Researcher: The target is mouse glutathione S-transferase omega-1: SGESSRSLGKGSAPPGPVPEGQIRVYSMRFCPFAQRTLMVLKAKGIRHEVININLKNKPEWFFEKNPLGLVPVLENSQGHLVTESVITCEYLDEAYPEKKLFPDDPYKKARQKMTLESFSKVPPLIASFVRSKRKEDSPNLREALENEFKKLEEGMDNYKSFLGGDSPSMVDYLTWPWFQRLEALELKECLAHTPKLKLWMAAMQQDPVASSHKIDAKTYREYLNLYLQDSPEACDYGL

The starting minibinder is: MKSLDEMDFDALTDDEVDMFLFNMGYNTLEEAKKSYRFFKKYFKKHGMYGKNKRFRKYSRIFKQLFKRLRR

Structure prediction before any mutation:
């Protein structure tokens, strides 16, 4: 129900221990970094619980889970805490060895990490675009993003549907959340010169894991508007 | 793939600073400073600030972020 997705804010009680046989993700419904972790959990069929955190009105106890106050955070039944979205995904892939998302071959795994590195400027550029207060900076940010997409496309295989090969893999799930949001941000024209990325996006939209966290463009834009206005209701928008 | 524990905040680009502010939920430097002061007071009250390596490291990260934001 919508109430089970409602975020915990300041003054809320800390959650109890993680039940045996489960892993917990501290998340926020609109966060692309947390979406990485949620997609990996779904792709691997891992039983889990989600606790959403109100990032505009954070509970005091959450800083004990991550002193930087960032999501995602994983907590297991032993009380172990894993932070940093890519690290949470690698942890899940290693701790739950069924249905590996990284290839076993060390070189192929290294190649996926190199692709992720070539993507690394995209999340900060998008954050700058979202936070930009001056419209005159928007053309420069769009051009920079377009250039990063061209660099990523130059490394793509002509014969494979996904970044990691014949099927979606870790690098596909680690990068998808930002591409999924391009429409809502009106940034799809940045793909004008990257036809392989366009085909990749079409393939990812058909993947049940990638589409499981889709948020319609209007909802995402209103969330961003509230978030940038420092509204304590932003993280729960649409509930 | 860089972890926040290993990050040199003086080397961050403006885009990376924007990303951290956005993801931390802060719109302004003053909001970030207020949160840091609360965080420091909270962990001092609970005996954690000076004796916990994780929190000491993250205190350093916050100080570097605030220095960077003042530029």
């Amino acid at each position: 129900s919508g109430e089970s997705s409602r975020s915990l804010g300041k003054g809320s009680a800390p959650p109890g221990p993680v039940p045996e046989g489960q892993i917990r993700v501290y998340s926020m419904r609109f966060c692309p970094f947390a979406q990485r972790t949620l997609m990996v959990l779904k792709a691997k069929g891992i039983r889990h619980e989600v606790i959403n955190i109100n990032l505009k009105n954070k509970p005091e106890w959450f800083f004990e889970k991550n002193p930087l106050g960032l999501v995602p955070v994983l907590e297991n039944s032993q009380g172990h805490l894993v932070t940093e979205s890519v690290i949470t995904c690698e942890y899940l892939d290693e701790a739950y060895p069924e249905k590996k998302l990284f290839p076993d071959d060390p070189y192929k795994k290294a190649r996926q990490k190199m692709t992720l590195e070539s993507f690394s400027k995209v999340p900060p550029l998008i954050a700058s675009f979202v936070r930009s207060k001056r419209k005159e900076d928007s053309p420069n940010l769009r051009e920079a993003l377009e250039n990063e997409f061209k660099k990523l496309e130059e490394g793509m295989d002509n014969y494979k549907s996904f970044l990691g090969g014949d099927s979606p893999s870790m690098v596909d799930y680690l990068t998808w959340p930002w591409f999924q949001r391009l429409e809502a941000l009106e940034l799809k024209e940045c793909l004008a010169h990257t036809p392989k990325l366009k085909l990749w996006m079409a393939a990812m939209q058909q993947d049940p894991v990638a589409s499981s966290h889709k948020i319609d463009a209007k909802t995402y834009r209103e969330y961003l508007n509230l978030y940038l206005q420092d509204s304590p209701e932003a993280c729960d928008y649409g509930l | 793939m860089k972890s926040l524990d290993e990050m040199d905040f003086d080397a961050l680009t403006d885009d990376e600073v924007d990303m951290f502010l956005f993801n931390m939920g802060y719109n302004t430097l003053e909001e970030a400073k207020k949160s840091y002061r609360f965080f420091k007071k909270y962990f001092k009250k609970h005996g954690m600030y000076g004796k916990n390596k994780r929190f000491r490291k993250y205190s350093r990260i916050f100080k570097q972020l605030f220095k960077r934001l003042r530029r």

Modeller: All structures and outcomes here are computed predictions, not measurements.

Researcher: What is the verdict on binder mutant p.Leu4Phe/p.Asp15Glu/p.Asp18Gln/p.Asn23Phe: tighter, looser or the same?

Modeller: Predicted looser, so the starting design remains the incumbent. In the binder's first helix, positions 15 and 18 lose their hydrogen bonds to target Ser128, and Gln18 offers target Arg131 a hydrogen bond in place of a salt bridge. The new phenylalanines reach target Leu70 and Pro32, apparently without compensating.

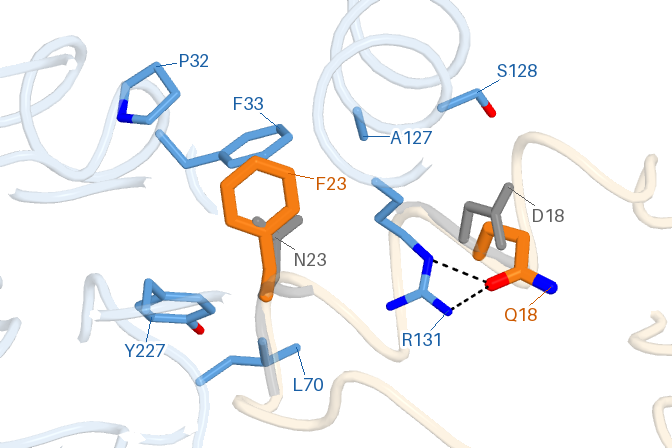
Binder p.Asn23Phe and p.Asp18Gln, with old side chains gray, new ones orange, and target residues including Phe33, Ser128 and Arg131 blue. In every panel, a dashed line is a polar contact in that particular model; a bond that most other predictions lack is treated as absent in the text.

Researcher: Is p.Met19Glu/p.Asn23Gln/p.Phe55Tyr likely to make the binder stickier?

Modeller: No, it is predicted to be far less sticky, with no reliable placement on the target. The incumbent's Met19 nestles among target Phe33, Pro123, Pro124 and Ala127. Burying a charge there is probably costly, though the three mutations can't be separated.

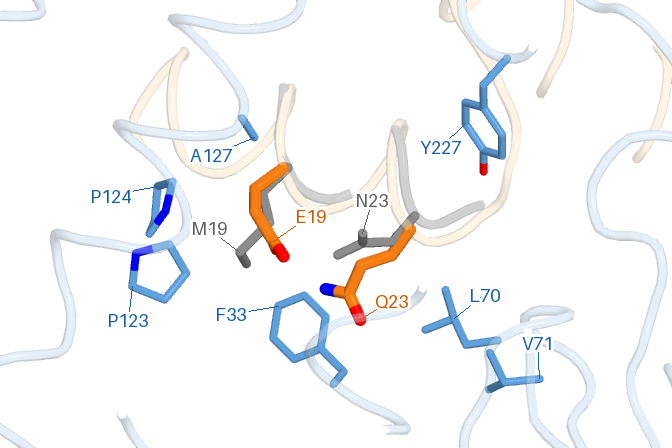
Binder p.Met19Glu and p.Asn23Gln with target Phe33, Pro123, Pro124 and Ala127.

Researcher: Is binding gained or reduced with p.Glu16Asn/p.Met19Tyr/p.Met24Glu/p.Phe62Leu?

Modeller: Greatly reduced in the prediction, and the binder's position becomes uncertain. Binder Met24 and Phe62 ordinarily rest against target Leu68. Introducing a charge there while enlarging residue 19 may spoil both hydrophobic patches.

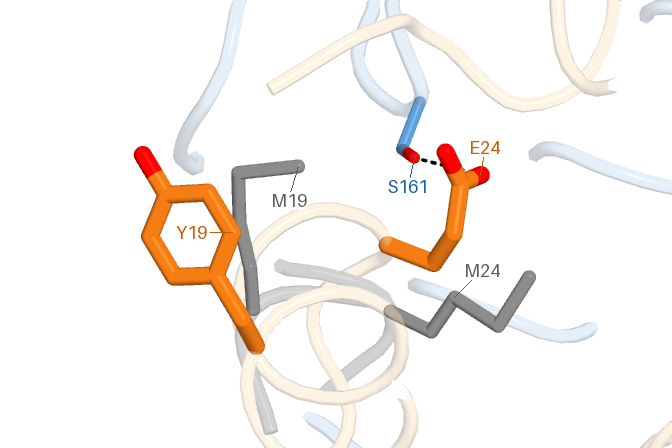
Binder p.Met24Glu and p.Met19Tyr with target Ser161, the old binder overlaid on the new pose.

Researcher: Would p.Phe43Tyr hurt how the binder sticks?

Modeller: No real effect is predicted, and it isn't kept. In the second helix, binder Phe43 only grazes target Phe63 and Glu64. The added hydroxyl bonds to the backbone of target Glu60, perhaps merely replacing a bond to water.

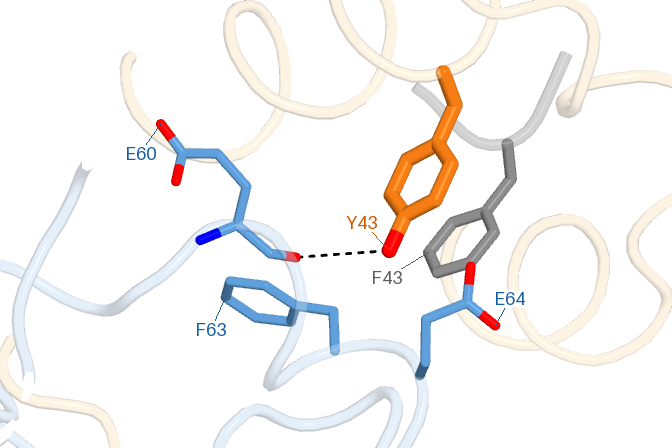
Binder p.Phe43Tyr with target Glu60, Phe63 and Glu64.

Researcher: Tighter, looser or the same for p.Asp18Glu/p.Leu21Trp/p.Gly25Phe/p.Asn27Gln?

Modeller: Far looser, as modelled, with no dependable complex. Binder Gly25, in the loop after the first helix, makes backbone hydrogen bonds to target Lys56 and Tyr227. Glycine allows bends that phenylalanine resists, which is one possible cause among these changes.

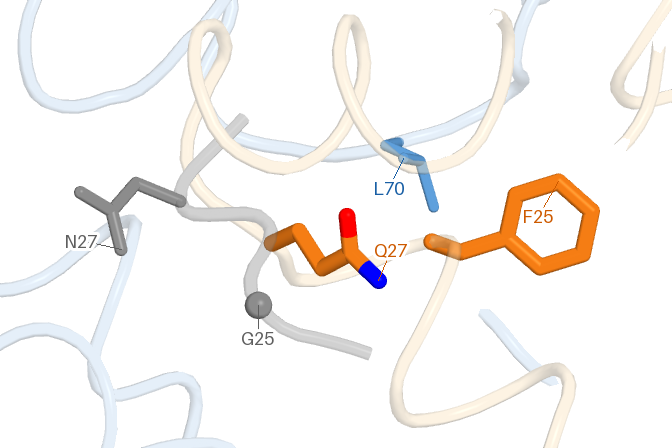
Binder p.Asn27Gln and p.Gly25Phe with target Leu70, the old binder overlaid on the new pose.

Researcher: Should p.Asn27Trp make it stickier?

Modeller: No, it is expected to be much less sticky. In that same loop, binder Asn27 hydrogen-bonds to target Lys56 and the backbone of target Leu228. The mutant can't be placed reliably, suggesting that a bulky ring cannot replace this small polar link.

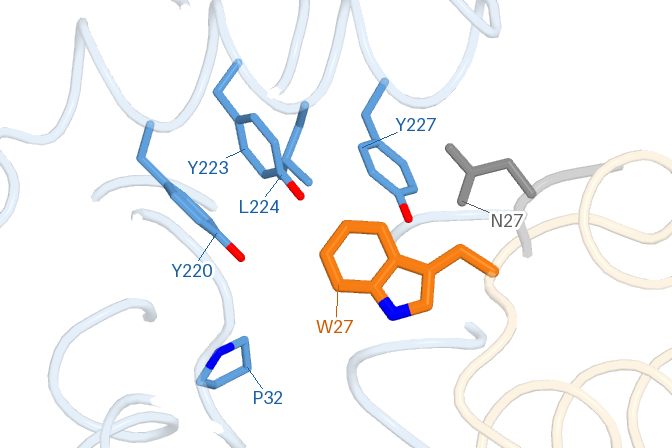
Binder p.Asn27Trp with target Tyr223, Leu224 and Tyr227, the old binder overlaid on the new pose.

Researcher: Does p.Met1Leu/p.Asp18Leu/p.Phe22Val/p.Phe62Ala gain or lose binding?

Modeller: Predicted binding falls sharply, leaving no trustworthy arrangement. On the first helix, binder Phe22 fills a pocket of target Val130, Arg131, Leu224, Tyr227 and Leu228. Valine probably underfills it, and leucine at 18 cannot form a salt bridge; either could contribute.

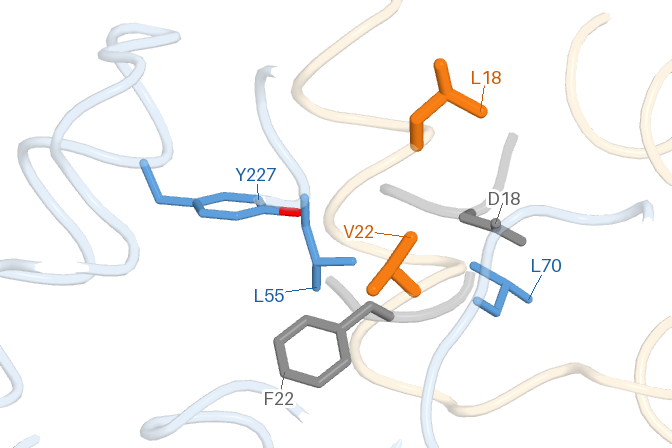
Binder p.Phe22Val and p.Asp18Leu with target Leu55, Leu70 and Tyr227, the old binder overlaid on the new pose.

Researcher: Would p.Asp14Tyr hurt?

Modeller: Probably, though the prediction leaves some doubt. Either residue, early in the binder's first helix, only brushes target Ser128, so the local contacts don't explain a decline.

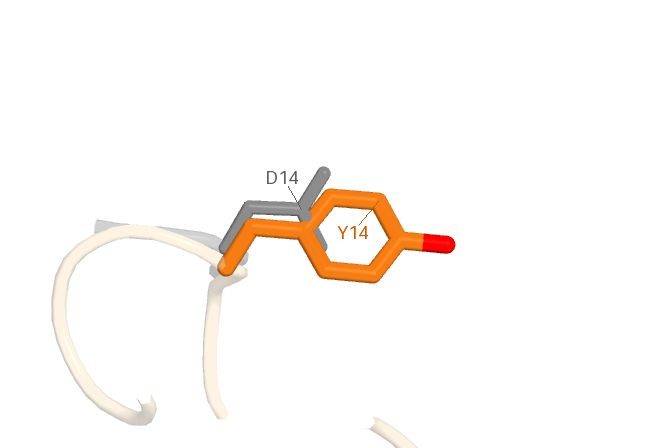
Binder p.Asp14Tyr, with no target residue near enough to draw.

Researcher: What is the verdict on p.Phe38Arg/p.Tyr58Phe/p.Phe62Val?

Modeller: About the same computed binding, so the incumbent stays. Binder Arg38 adds a salt bridge to the existing contact with target Glu60, but approaches the target's positive Lys10. In the third helix, binder Phe58 gains target Phe63 while Val62 gives up target Leu68. These effects may cancel.

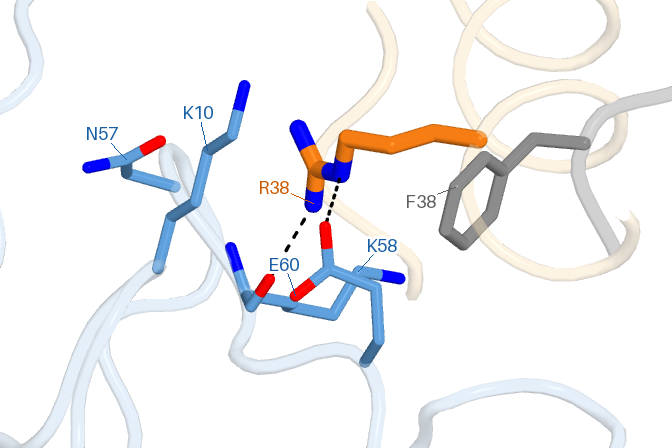
Binder p.Phe38Arg with target Lys10, Lys58 and Glu60.

Researcher: Is p.Leu4Phe/p.Met19Phe/p.Asn27Gly likely to be stickier?

Modeller: No, less sticky by prediction, and its contacts are uncertain. A rigid ring may fit worse than the binder's flexible Met19, and glycine at 27 has no side chain for hydrogen bonding. Neither effect is isolated.

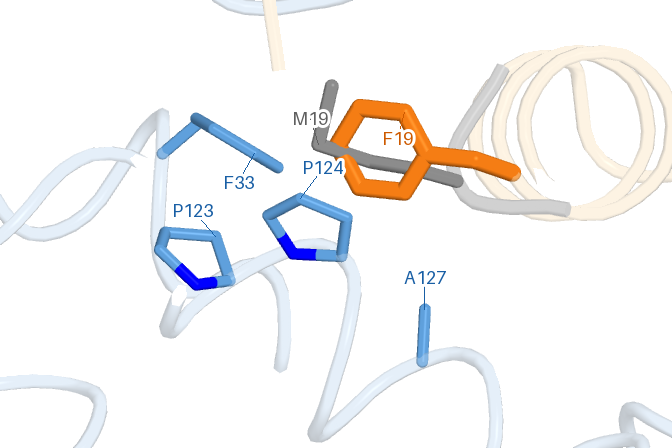
Binder p.Met19Phe with target Phe33, Pro123, Pro124 and Ala127.

Researcher: Is binding gained or reduced with p.Asp18Gln/p.Phe22Gln/p.Phe55Met?

Modeller: Modelled binding is greatly reduced, without a convincing bound position. Binder Phe55 has no consistent target contact to lose, so the likelier causes are a polar amide in place of pocket-filling Phe22 and the missing charge opposite target Arg131.

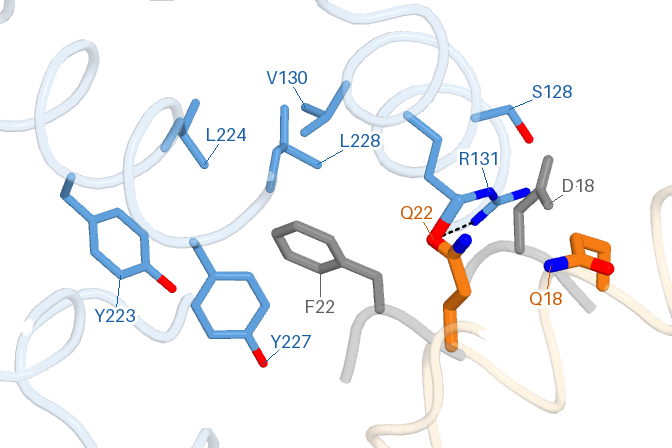
Binder p.Phe22Gln and p.Asp18Gln with target Val130, Arg131, Leu224 and Tyr227.

Researcher: Would p.Glu16Ile hurt how it sticks?

Modeller: No, it is predicted to help greatly, and this mutant becomes the incumbent. Both side chains lie against target Pro124 from the first helix, but that nonpolar ring plausibly prefers isoleucine to a carboxylate. Contacts also shift elsewhere: binder Asn27 trades its hydrogen bond to target Lys56 for bonds to target Arg131 and Asp230.

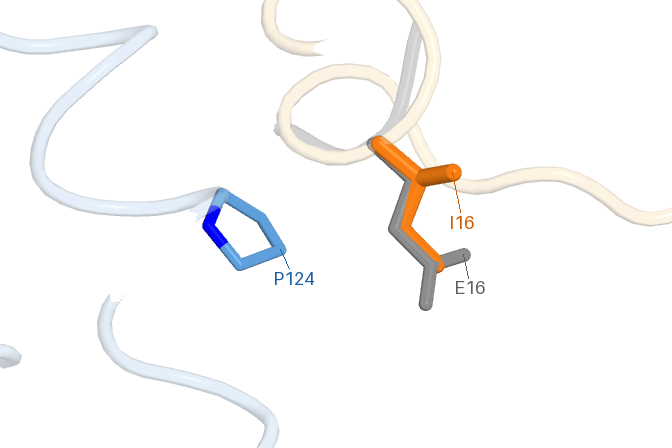
Binder p.Glu16Ile with target Pro124.

Researcher: Tighter, looser or the same with p.Asp15Glu/p.Glu31Gln/p.Lys34Glu/p.Phe43Tyr?

Modeller: Slightly tighter in the prediction, and all four carry forward. Binder Glu15 extends its contact from target Pro124 to Leu125. In the binder's second helix, Gln31 replaces a like-charge encounter with target Asp230 by a hydrogen bond, and previously unengaged position 34 forms a salt bridge with target Lys10. Binder residue 43 stays against target Pro67. Better charge matching may help, but no single mutation earns the credit.

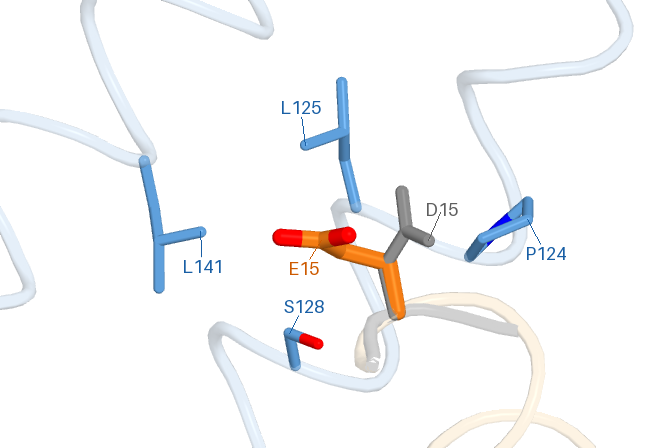
Binder p.Asp15Glu with target Pro124, Leu125 and Ser128.

Researcher: Is p.Tyr26Ile/p.Ile61Leu/p.Arg68Phe likely to add stickiness?

Modeller: Yes, it is predicted stickier and becomes the incumbent. The contacts don't explain why. Binder loop residue 26 loses hydrogen bonds to target Lys58 and Arg131, while in the third helix residue 61 eases away from target Leu68 and residue 68 only skims target Arg131.

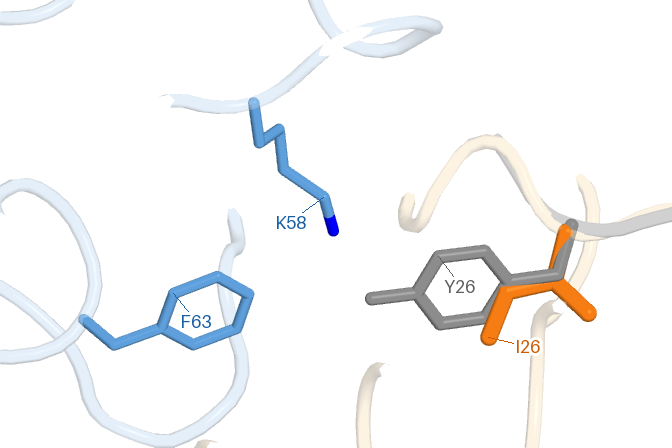
Binder p.Tyr26Ile with target Lys58 and Phe63.

Researcher: Does p.Leu4Phe/p.Asp18Gln/p.Asn23Phe gain or lose binding?

Modeller: Neither, as computed, so it isn't kept. Binder Phe4 adds contact with target Leu68 and Leu70, and binder Phe23 with target Cys31 and Pro32, perhaps offsetting the salt bridge lost at 18. Together with p.Asp15Glu, these mutations set the starting design back, so the surrounding sequence seems to matter.

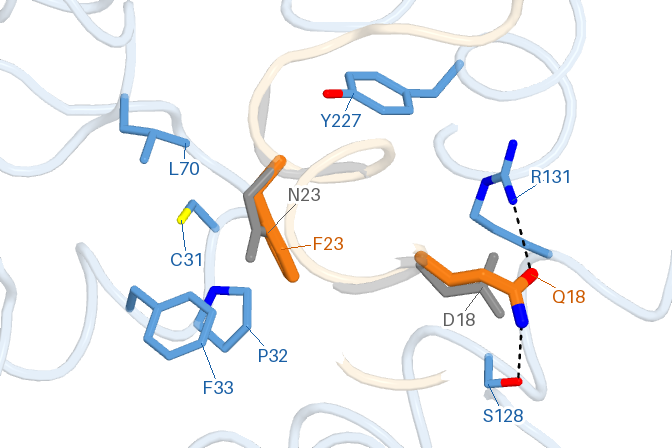
Binder p.Asn23Phe and p.Asp18Gln with target Cys31, Pro32, Phe33 and Arg131.

Researcher: Would p.Met1Arg hurt?

Modeller: Yes, it is predicted to hurt slightly, and is dropped. The binder's first residue still touches target Ser120 but loses its backbone hydrogen bond to target Glu117, which may account for the dip.

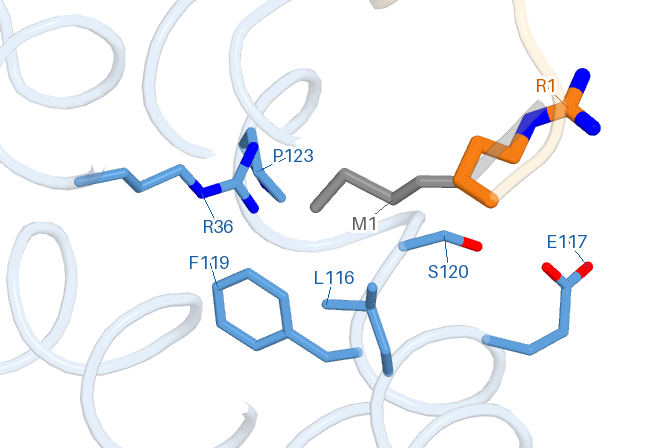
Binder p.Met1Arg with target Arg36, Glu117 and Ser120.

Researcher: What is the verdict on p.Asn23Val?

Modeller: About the same predicted binding, so the incumbent holds. Binder Val23 keeps the contact with target Phe33 and adds target Leu70, while binder Asp18 slips off target Ala127. Extra nonpolar contact here seems to offer little.

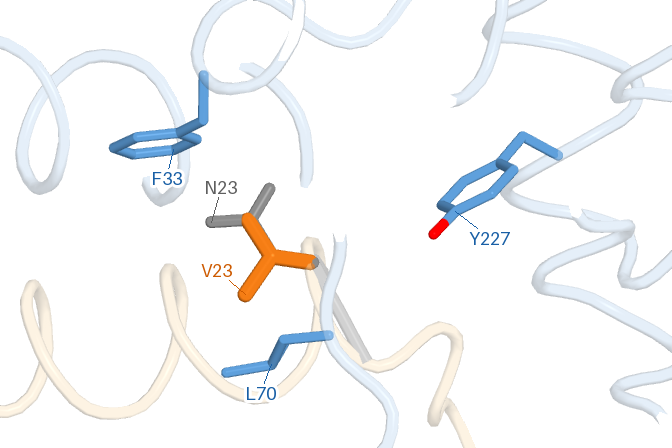
Binder p.Asn23Val with target Phe33, Leu70 and Tyr227.

Researcher: Which design ranks best overall?

Modeller: The one carrying p.Asp15Glu/p.Glu16Ile/p.Tyr26Ile/p.Glu31Gln/p.Lys34Glu/p.Phe43Tyr/p.Ile61Leu/p.Arg68Phe, with a confidently modelled interface and far better predicted binding than the start. Its sequence is: MKSLDEMDFDALTDEIVDMFLFNMGINTLEQAKESYRFFKKYYKKHGMYGKNKRFRKYSRLFKQLFKFLRR

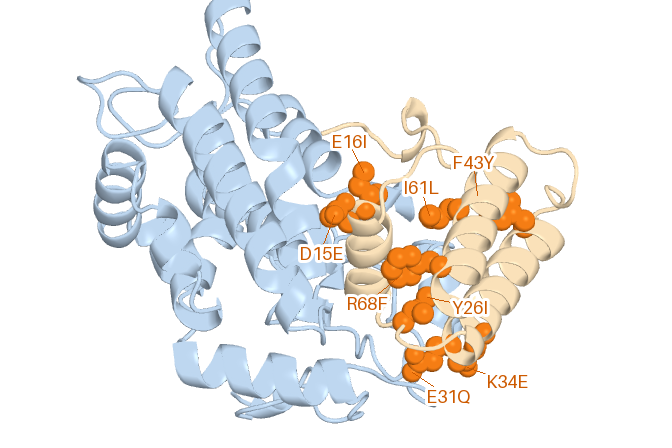
The whole complex, with the target pale blue, the binder pale orange, and side chains differing from the start as orange spheres.

Researcher: What does this target want from a binder?

Modeller: The predictions favor a nonpolar face on the binder's first helix: Ile16 against target Pro124, flexible Met19 beside target Phe33, and aromatic Phe22 in the pocket by target Tyr227. Of these, only position 16 is varied alone.

Around that face, they favor polar partners: binder Asp18 for target Arg131, a loop with Gly25 and compact Asn27, neutral Gln31 by target Asp230, and acidic Glu34 by target Lys10. Much of that evidence comes from combined mutations. Aromatic residues on the second and third helices cover target Phe63, Pro67 and Leu68, while binder positions 23 and 43 tolerate some change.

They disfavor tryptophan at binder position 27 and, mildly, arginine at 1, along with combinations that put charge or rings at 19, charge at 24, bulk at 25, or a smaller or polar side chain at 22.